# Substitutions in an antibody Fv directed at an ATP-cone domain-containing protein

The target was an ATP-cone domain-containing protein from the Microgenomates group.

Target sequence: MAMTDKKQVLKLDGSIEVFDPQKIKRVVCAAGLTNEQGEKLIATVSDFIYSMGENPVSSEIIRDKVYEELKKASSYTAGLFAWYEKTKEKNNNLQLSKI

Starting Fv, numbered sequentially along each of its heavy and light chains: VH: EVQLQQSGPELVKPGASVKISCKASGYTIKDYFLNWVKQSPEKSLEWIGEMFSEFDLITYNQNFKAKATLTVDQSSSTAYMQLKSLTSEDSAVYYCARIDFPGDIIPPSAMAVWGTGTTVTVSS VL: DIQMTQSPASLSASVGATVTITCRTSENVNGFVAWYQQRQGKSPQLLVYAASNLADGVPSRFSGSGSGTQYSLKINSLQSEDVARYYCQHRYSDIVTFGGGTQLEIK

The predicted pose of the binder on its target:
């Protein structure tokens, strides 16, 4: 009934997207999680996000929750995820310094 | 450019301990996973464990939890592996290896840079 | 626990031949397979990562393929410098496992 009640994500660039747990699963499985671990992770993350009152939800809150759950599932995948997020920020800064 | 220089060969007695060093150059050692691998005289490879010290992450192969201790000294850019209670089964070549993170793709678990190897011989 | 079988254990072929080394896993490893070359007396060197991506500087006659539980390393136009021992490696969550290795010789 409440088709407009879907959770939305406020991204770092200011854009808003619909919360899509399958995007999260694709990323974490590409980084090293098994399919079963990915399914369990997105179930837990989704429950957390839909229990929140905020809409849209900050992508930083989602990222922090994903990292928390990754550490429970795989230290390797958690480290890779953290490295990617840190390196993406550095690359953006280097890109800006070139301009 | 990126290099991992390991300490020299060790000849040790059963029951002793040994500490192997792996000195990193060309990058900041805390910023990557560093792995340790055992190669037996029969040439089989076994993963020992890995460490990502920037995020305080360390994982051991269950078979090596009682044998190996991994540490990093950031100031000297050197990783260490201590092996304790040595037996003849521990005679091997030991490698450190760094996982490389290619580009803007979430990288797979590939050991792109390998150390020079350290031969440990446990004699009776 | 993941089982990993690399075959053949040894392989002999002529210069110019095409050879294939196979690695099978008991579980789907999602393409987290790497291939290494170790020449006599040297450290291993990465050939292929993520099943099919060639590492920098690796000749294009090497290729990796596979998905799910079966992965292969192929060497086209075999050269004498390809005499080495070859290993597959996979990651399944936090567990890293190597194949038993394949010794390649020129006949």
């Amino acid at each position: 009934m409440a088709m407009t009640d879907k959770k939305q994500v406020l991204k770092l660039d200011g854009s808003i997207e619909v919360f899509d747990p399958q995007k999260i699963k694709r990323v974490v499985c590409a980084a090293g999680l098994t399919n079963e671990q990915g399914e369990k992770l997105i179930a837990t993350v989704s429950d957390f996000i839909y229990s929140m009152g905020e809409n849209p939800v900050s992508s930083e809150i989602i990222r922090d929750k994903v990292y928390e759950e990754l550490k429970k599932a795989s230290s390797y995948t958690a480290g890779l995820f953290a490295w990617y997020e840190k390196t993406k920020e550095k690359n953006n800064n280097l890109q800006l310094s070139k301009i | 450019e990126v290099q991992l220089q390991q300490s020299g060969p060790e000849l040790v007695k059963p029951g002793a301990s040994v500490k192997i060093s792996c000195k990193a150059s060309g990058y900041t050692i805390k910023d990557y996973f560093l792995n340790w691998v055992k190669q037996s005289p029969e040439k089989s490879l076994e993963w020992i464990g890995e460490m990502f010290s920037e995020f305080d992450l360390i994982t051991y192969n269950q078979n090596f939890k009682a044998k190996a201790t991994l540490t990093v000294d950031q100031s000297s850019s050197t990783a260490y592996m201590q092996l304790k209670s040595l037996t003849s089964e521990d005679s091997a070549v030991y490698y450190c290896a760094r996982i490389d993170f290619p580009g803007d793709i979430i990288p797979p678990s590939a050991m792109a840079v390998w150390g020079t190897g350290t031969t440990v011989t446990v004699s009776s | 626990d993941i089982q990993m079988t690399q075959s053949p254990a040894s392989l002999s072929a002529s210069v110019g031949a095409t050879v294939t080394i196979t690695c099978r896993t008991s579980e789907n490893v999602n393409g987290f397979v790497a291939w290494y070359q170790q020449r006599q007396g040297k450290s291993p060197q990465l050939l292929v990562y993520a099943a099919s991506n060639l590492a920098d500087g690796v000749p294009s006659r090497f290729s990796g393929s596979g998905s799910g539980t079966q992965y292969s390393l192929k060497i086209n136009s075999l050269q004498s410098e390809d005499v080495a021992r070859y290993y597959c490696q996979h990651r399944y969550s936090d567990i890293v496992t190597f194949g038993g290795g394949t010794q390649l010789e020129i006949k």

All structures and binding effects described here were computed rather than measured.

## 1. Heavy F55Y and S109G

The first variant changed F to Y at heavy position 55 and S to G at heavy position 109. Heavy F55, in CDR-H2, had rested against target A82 and W83, and heavy S109, in CDR-H3, against target Y76.

Predicted binding stayed about level, and the starting Fv remained the working design. The tyrosine kept target A82 but lost W83, while the glycine formed a backbone hydrogen bond to target Y76. The two changes were either minor or offset each other.

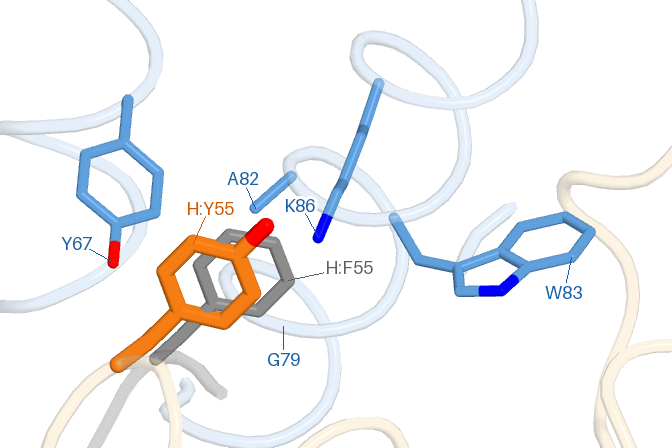
Heavy F55Y near target A82, W83 and K86, with the old side chain gray, the new one orange and target residues blue. Dashes in these pictures mark polar contacts in a single prediction; some don't hold up in repeat predictions, and the text doesn't count them.

## 2. Heavy F52L and L57R

Two CDR-H2 residues changed: F to L at heavy position 52 and L to R at heavy position 57. Heavy F52 had lain against target G79 and W83, whereas heavy L57 only grazed target S75, A78 and G79.

The pair reduced predicted binding and was dropped. The arginine hydrogen-bonded to target S75, including its backbone, but the new leucine reached only target G79. Losing the aromatic contact with target W83 may have outweighed the polar gains.

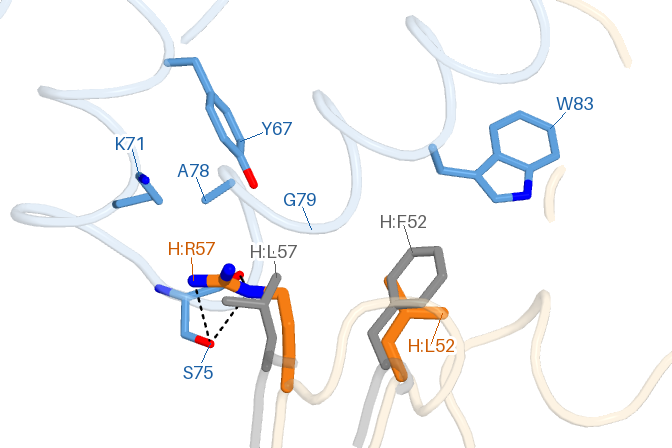
Heavy L57R and F52L with target residues including S75, G79 and W83.

## 3. Heavy S109G

The substitution of S to G at heavy position 109, beside target Y76, was made alone.

It roughly preserved modelled binding and was not adopted. The glycine only brushed target Y76, without the earlier hydrogen bond, and heavy I99 now contacted that ring. The serine side chain appeared dispensable, which suggested that heavy F55Y had also been close to neutral.

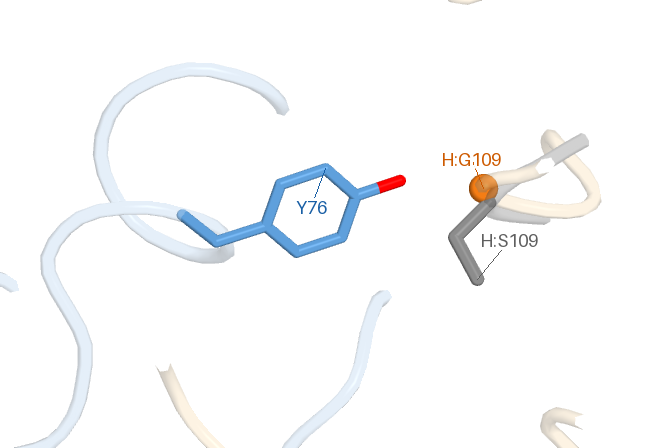
Heavy S109G beside target Y76.

## 4. Heavy D31E and F52R

This variant carried D to E at heavy position 31 and F to R at heavy position 52. Heavy D31, in CDR-H1, had been in marginal contact with target W83 and K86, and heavy F52 had covered target G79 and W83.

The target was predicted to be bound far worse than by the working design, and the variant was discarded. No reliable binding arrangement emerged. A charged group on a nonpolar helix surface seemed a likelier cause than a slightly longer acid at the edge, though the two were not separated.

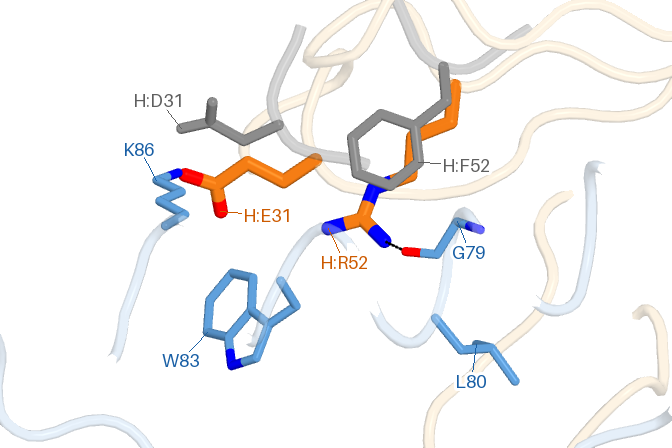
Heavy F52R and D31E with target G79, L80, W83 and K86.

## 5. Light F32Y

In CDR-L1, F was changed to Y at light position 32, where the ring had sat against target A31 and G32.

The modelled interaction was essentially unaffected, so the phenylalanine stayed. The tyrosine retained target G32 but not A31, and heavy L57 picked up a contact with target K71. There was apparently room for a hydroxyl, but no benefit from it.

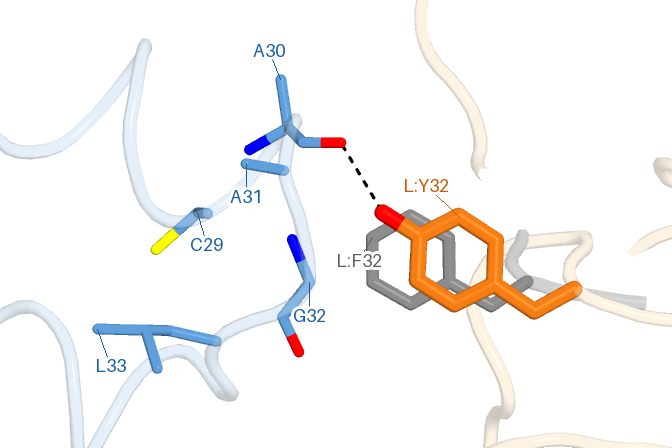
Light F32Y beside target residues C29 through L33.

## 6. Light F32E and R91Q

F to E at light position 32 was combined with R to Q at light position 91. Light F32 had contacted target A31 and G32, and light R91, in CDR-L3, had leaned on target Y76.

Predicted binding dropped steeply, and neither substitution was kept. The complex could not be modelled with confidence. Glutamate is a poor partner for alanine and glycine, and glutamine lacks the positive charge that can favor arginine beside an aromatic ring, so either could have been responsible.

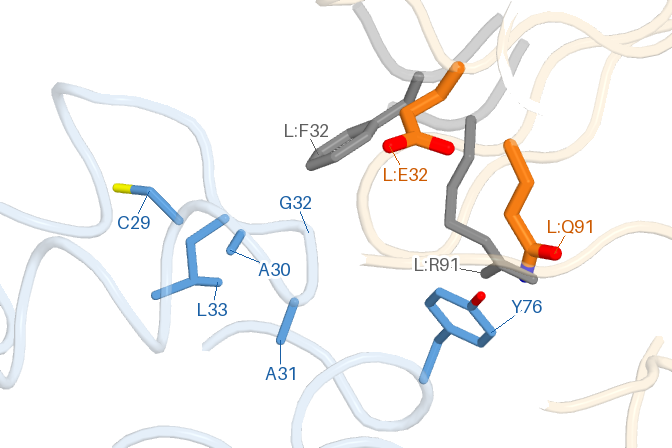
Light F32E and R91Q with target residues C29 through L33 and Y76.

## 7. Heavy L57W and I106Q

The substitutions were L to W at heavy position 57 and I to Q at heavy position 106. Heavy L57 had skimmed target S75, A78 and G79, while heavy I106, in CDR-H3, had covered target A30 and A31.

Together they lowered computed binding and were set aside. The tryptophan spread over target K71, S75, A78 and G79, but heavy F52 lost target W83, and the glutamine kept only a faint contact with target A30. The bulky ring may have disturbed its neighbor, or the polar amide may have suited the two alanines poorly.

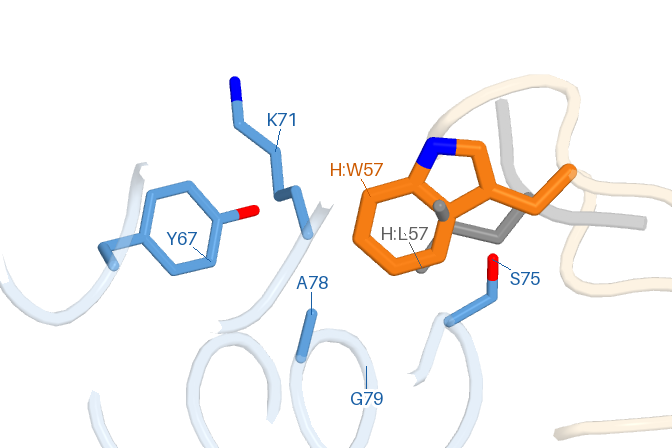
Heavy L57W with target Y67, K71, S75, A78 and G79.

## 8. Heavy F52N

A single substitution, F to N at heavy position 52, replaced the ring that lay on target G79 and W83.

It loosened predicted binding, and the phenylalanine was retained. The asparagine made no lasting contact with the target. Glycine leaves a flat patch on a helix, and a short polar side chain probably could neither cover that patch nor reach the adjacent tryptophan.

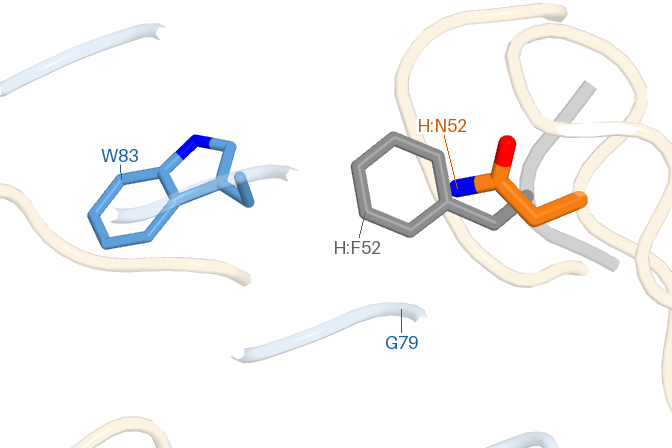
Heavy F52N with target G79 and W83.

## 9. Light N30A

N was changed to A at light position 30, a CDR-L1 residue with no persistent target contact.

The target was expected to be bound about as well as by the working design, which went unchanged. The alanine also stayed clear of the target, consistent with a peripheral position.

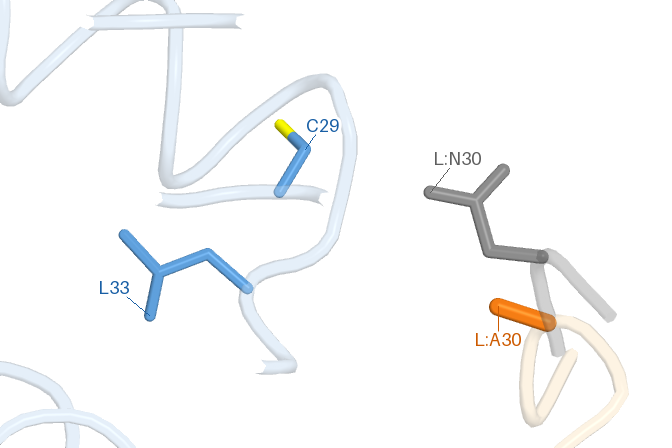
Light N30A with target C29 and L33.

## 10. Heavy F101M and light S93Q

This variant joined F to M at heavy position 101 with S to Q at light position 93. Heavy F101, in CDR-H3, had contacted target L80 and W83, and light S93, in CDR-L3, had hydrogen-bonded to target Q37.

The modelled interaction was strongly favored, and the variant became the working design. The methionine kept both nonpolar partners. The glutamine preserved the bond to target Q37, added one to the backbone of target G32 and lay against target S74. Its longer reach plausibly tied two target loops together, while flexible methionine may have fitted the helix better. Neither was tested alone, so the credit belonged to the pair.

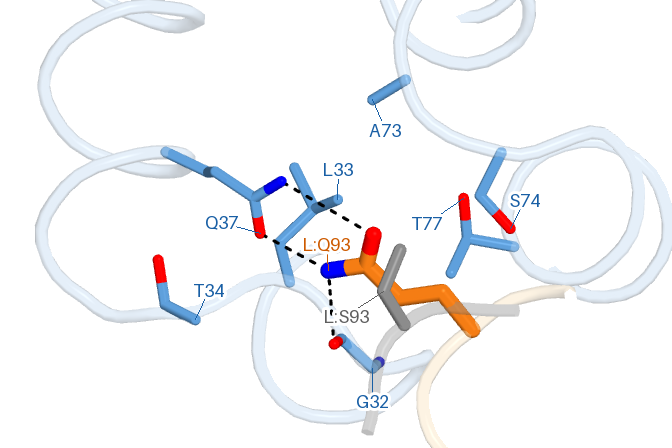
Light S93Q among target residues including G32, Q37 and S74.

## 11. Heavy D104G

In CDR-H3, D was changed to G at heavy position 104, which had only fleetingly met target Y84.

Predicted binding rose, and the glycine joined heavy M101 and light Q93 in the working design. It made no stable contact itself, but heavy P108 now pressed on target L80 and light F32 on target Y76. The benefit was probably indirect, from a loop freer to settle or from the removal of an unpaired charge.

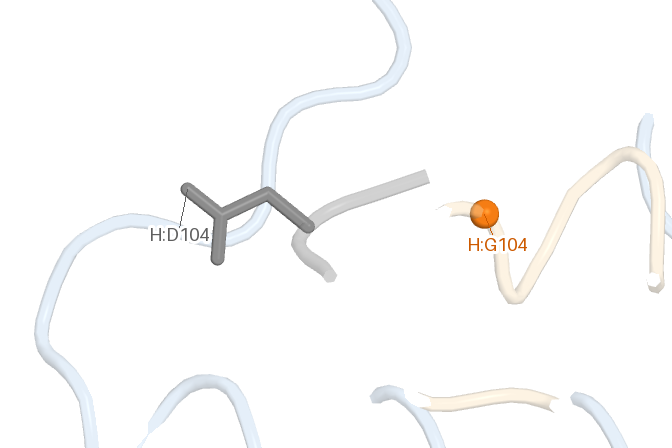
Heavy D104G, with the old binder overlaid on the new pose and no target residue near enough to be drawn.

## 12. Light R91K and D94R

CDR-L3 received R to K at light position 91 and D to R at light position 94. Light R91 had contacted target Y76. Light D94 had nestled against target S74 and S75, hydrogen-bonding to S74 and to the backbone of S75 and Y76.

The pair sharply reduced predicted binding and was rejected. No dependable model of the complex was obtained. Reversing the charge within a hydrogen-bond network looked more disruptive than exchanging one basic residue for another, but this variant could not distinguish them.

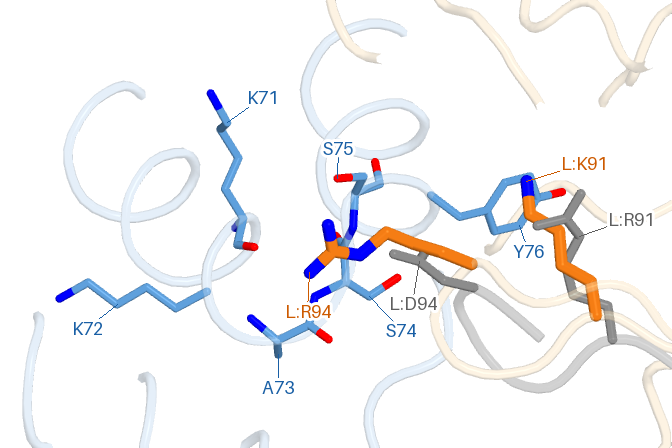
Light D94R and R91K, overlaid on the earlier design's pose, with target residues K71 through Y76.

## 13. Heavy G103D and light R91H

G to D at heavy position 103 accompanied R to H at light position 91. Heavy G103, in CDR-H3, had made no regular target contact, and light R91 had rested on target Y76.

These substitutions loosened modelled binding and were not carried forward. The aspartate reached target T87 and the histidine still met target Y76, but light F32 lost target A31 and Y76, and light Y92 lost target T34. Either a stiffer CDR-H3 or the shorter histidine could have unseated the light chain.

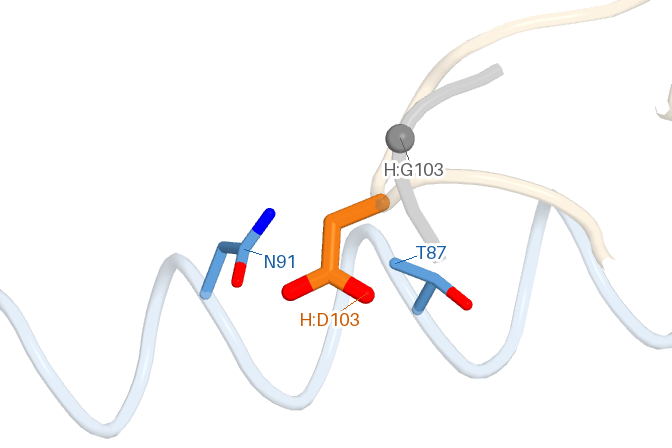
Heavy G103D with target T87 and N91, the old binder overlaid on the new pose.

## 14. Heavy F52A and E54Y

The substitutions were F to A at heavy position 52 and E to Y at heavy position 54. Heavy F52 had covered target G79 and W83, and heavy E54 had formed a salt bridge with target K86.

Predicted binding was far worse than that of the working design, which was kept. The alanine lost contact, the tyrosine merely lay against target K86, and the Fv shifted. Heavy D31 and P102 moved onto target W83, while heavy I99 left target Y76 and heavy I106 left target A30 and A31. Removing a ring and a charge pair together probably deprived CDR-H2 of its hold.

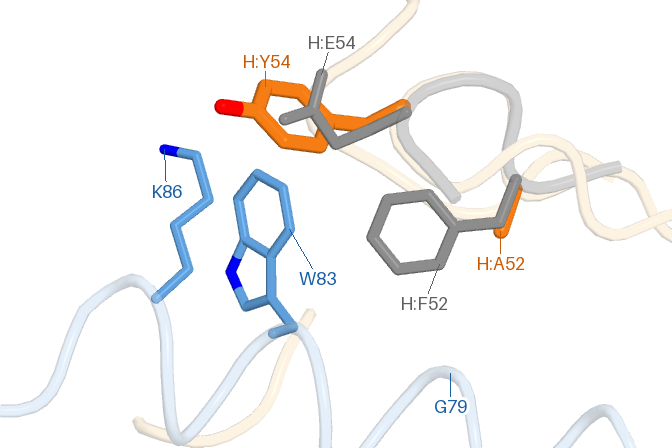
Heavy E54Y and F52A with target G79, W83 and K86.

## 15. Light Y92H and D94R

Y to H at light position 92 was paired with D to R at light position 94. Light Y92 had contacted target T34, and light D94 had hydrogen-bonded to target S74, S75 and Y76.

The computed interaction was heavily disfavored, and the pair was dropped. The Fv found no convincing placement. Suspicion fell on light R94, shared with variant 12, leaving the histidine's effect unknown.

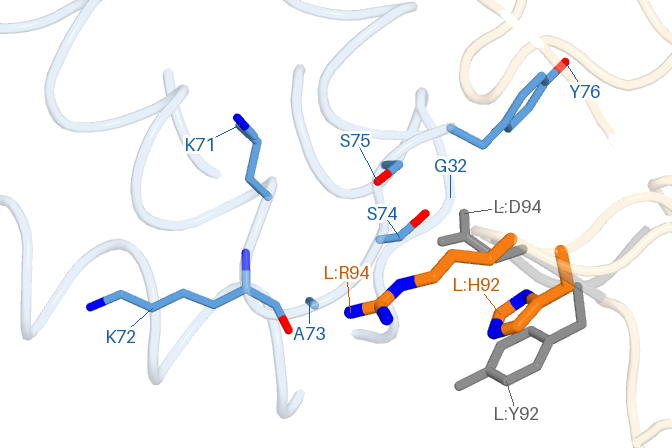
Light D94R and Y92H, overlaid on the earlier design's pose, with target G32 and residues K71 through Y76.

## 16. Heavy E50Y

In CDR-H2, E was changed to Y at heavy position 50, which had lightly touched target Y76.

Predicted binding fell a long way, so the glutamate stayed. The tyrosine lay against target S75 and Y76 and hydrogen-bonded to their backbone, and heavy F33 and I99 gained contacts on the same helix. However, heavy P108 lost target L80, and light F32 lost target A31 and Y76. The contacts alone did not explain so large a fall, though the ring may have crowded the backbone site used by light D94.

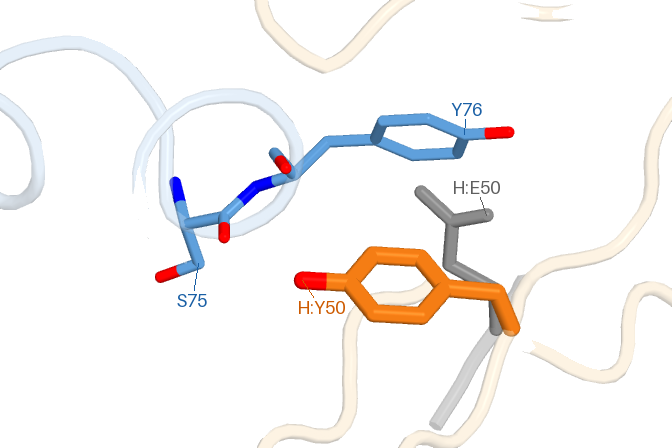
Heavy E50Y beside target S75 and Y76.

## 17. Light D94R

D to R at light position 94 was made alone, replacing the hydrogen-bond partner of target S74, S75 and Y76.

It greatly reduced predicted binding and was discarded. Again there was no trustworthy model, so this substitution was sufficient to account for variants 12 and 15. Target S75 and Y76 begin a helix, where exposed backbone NH groups favor a carboxylate. The aspartate probably capped that helix, which a long, positive hydrogen-bond donor could not do.

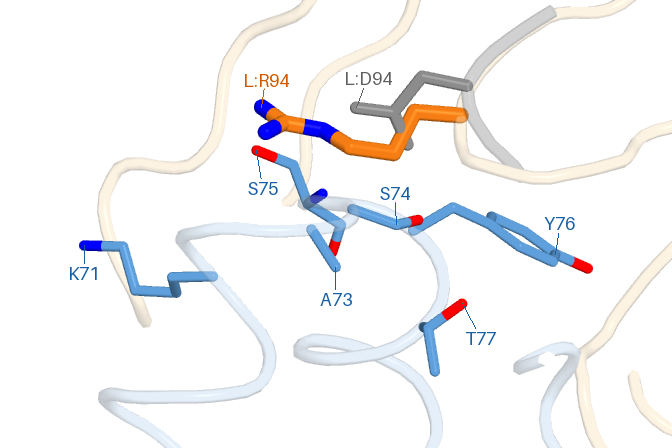
Light D94R, overlaid on the earlier design's pose, with target K71 and residues A73 through T77.

## 18. Heavy F52M and light N30H

This variant combined F to M at heavy position 52 with N to H at light position 30. Heavy F52 had lain on target G79 and W83, and light N30 now grazed target C29, G32 and L33.

The pair weakened modelled binding and was not adopted. The methionine kept both partners, while the histidine made no consistent contact. Heavy P102 and P108 gained contacts along the helix, but heavy I106 lost target A30 and A31, and light F32 lost target A31. A flat ring at heavy position 52 may have positioned the Fv better than a flexible side chain, although the histidine could have contributed.

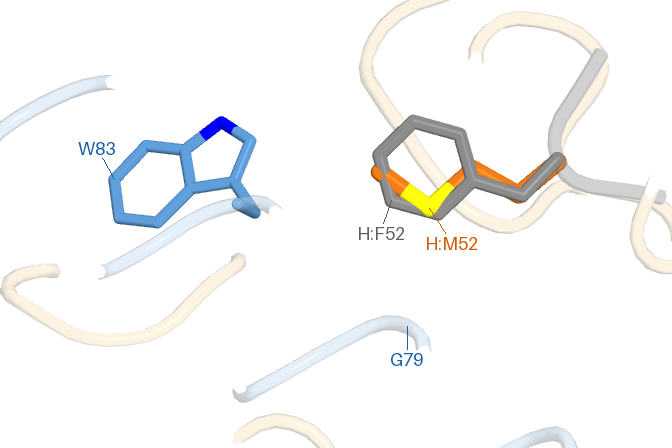
Heavy F52M with target G79 and W83.

## What the predictions favored for this target

The best design was variant 11, carrying heavy F101M, heavy D104G and light S93Q. It had a confidently modelled interface and was predicted to bind far better than the starting Fv.

Final sequence: VH: EVQLQQSGPELVKPGASVKISCKASGYTIKDYFLNWVKQSPEKSLEWIGEMFSEFDLITYNQNFKAKATLTVDQSSSTAYMQLKSLTSEDSAVYYCARIDMPGGIIPPSAMAVWGTGTTVTVSS VL: DIQMTQSPASLSASVGATVTITCRTSENVNGFVAWYQQRQGKSPQLLVYAASNLADGVPSRFSGSGSGTQYSLKINSLQSEDVARYYCQHRYQDIVTFGGGTQLEIK

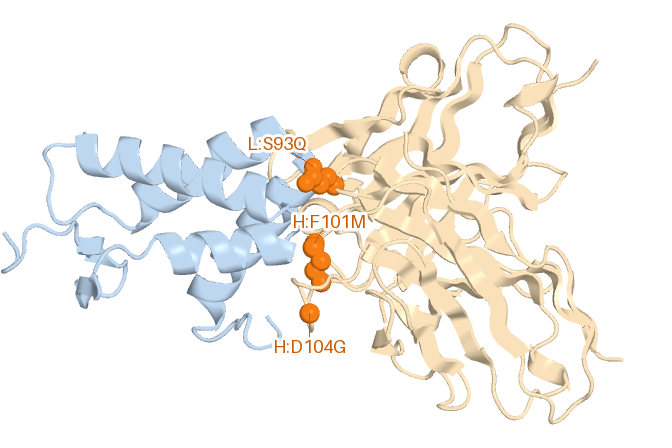
The whole final complex, with the target pale blue, the binder pale orange and side chains that differ from the start as orange spheres.

The predictions favored nonpolar cover for the target helix bearing Y76, G79, L80, A82 and W83, supplied by heavy F33, F52, F55, I99, M101 and P108. Phenylalanine was preferred at heavy position 52, where every variant with a replacement fared worse, although only asparagine was tested alone. Heavy I106 and light F32 covered the neighboring target alanines, and tyrosine was tolerated in place of the latter.

Polar sites called for matched partners: aspartate at light position 94 for the start of the target helix, and glutamine at light position 93, favored together with heavy M101, for target G32 and Q37. Heavy E54 paired with target K86 and light R91 lay on target Y76, though neither role was tested in isolation. Glycine was favored over aspartate at heavy position 104.

The clearest things to avoid were arginine at light position 94, tyrosine at heavy position 50 and a small polar residue at heavy position 52. Extra contacts at one position did not improve predicted binding when established contacts were lost elsewhere.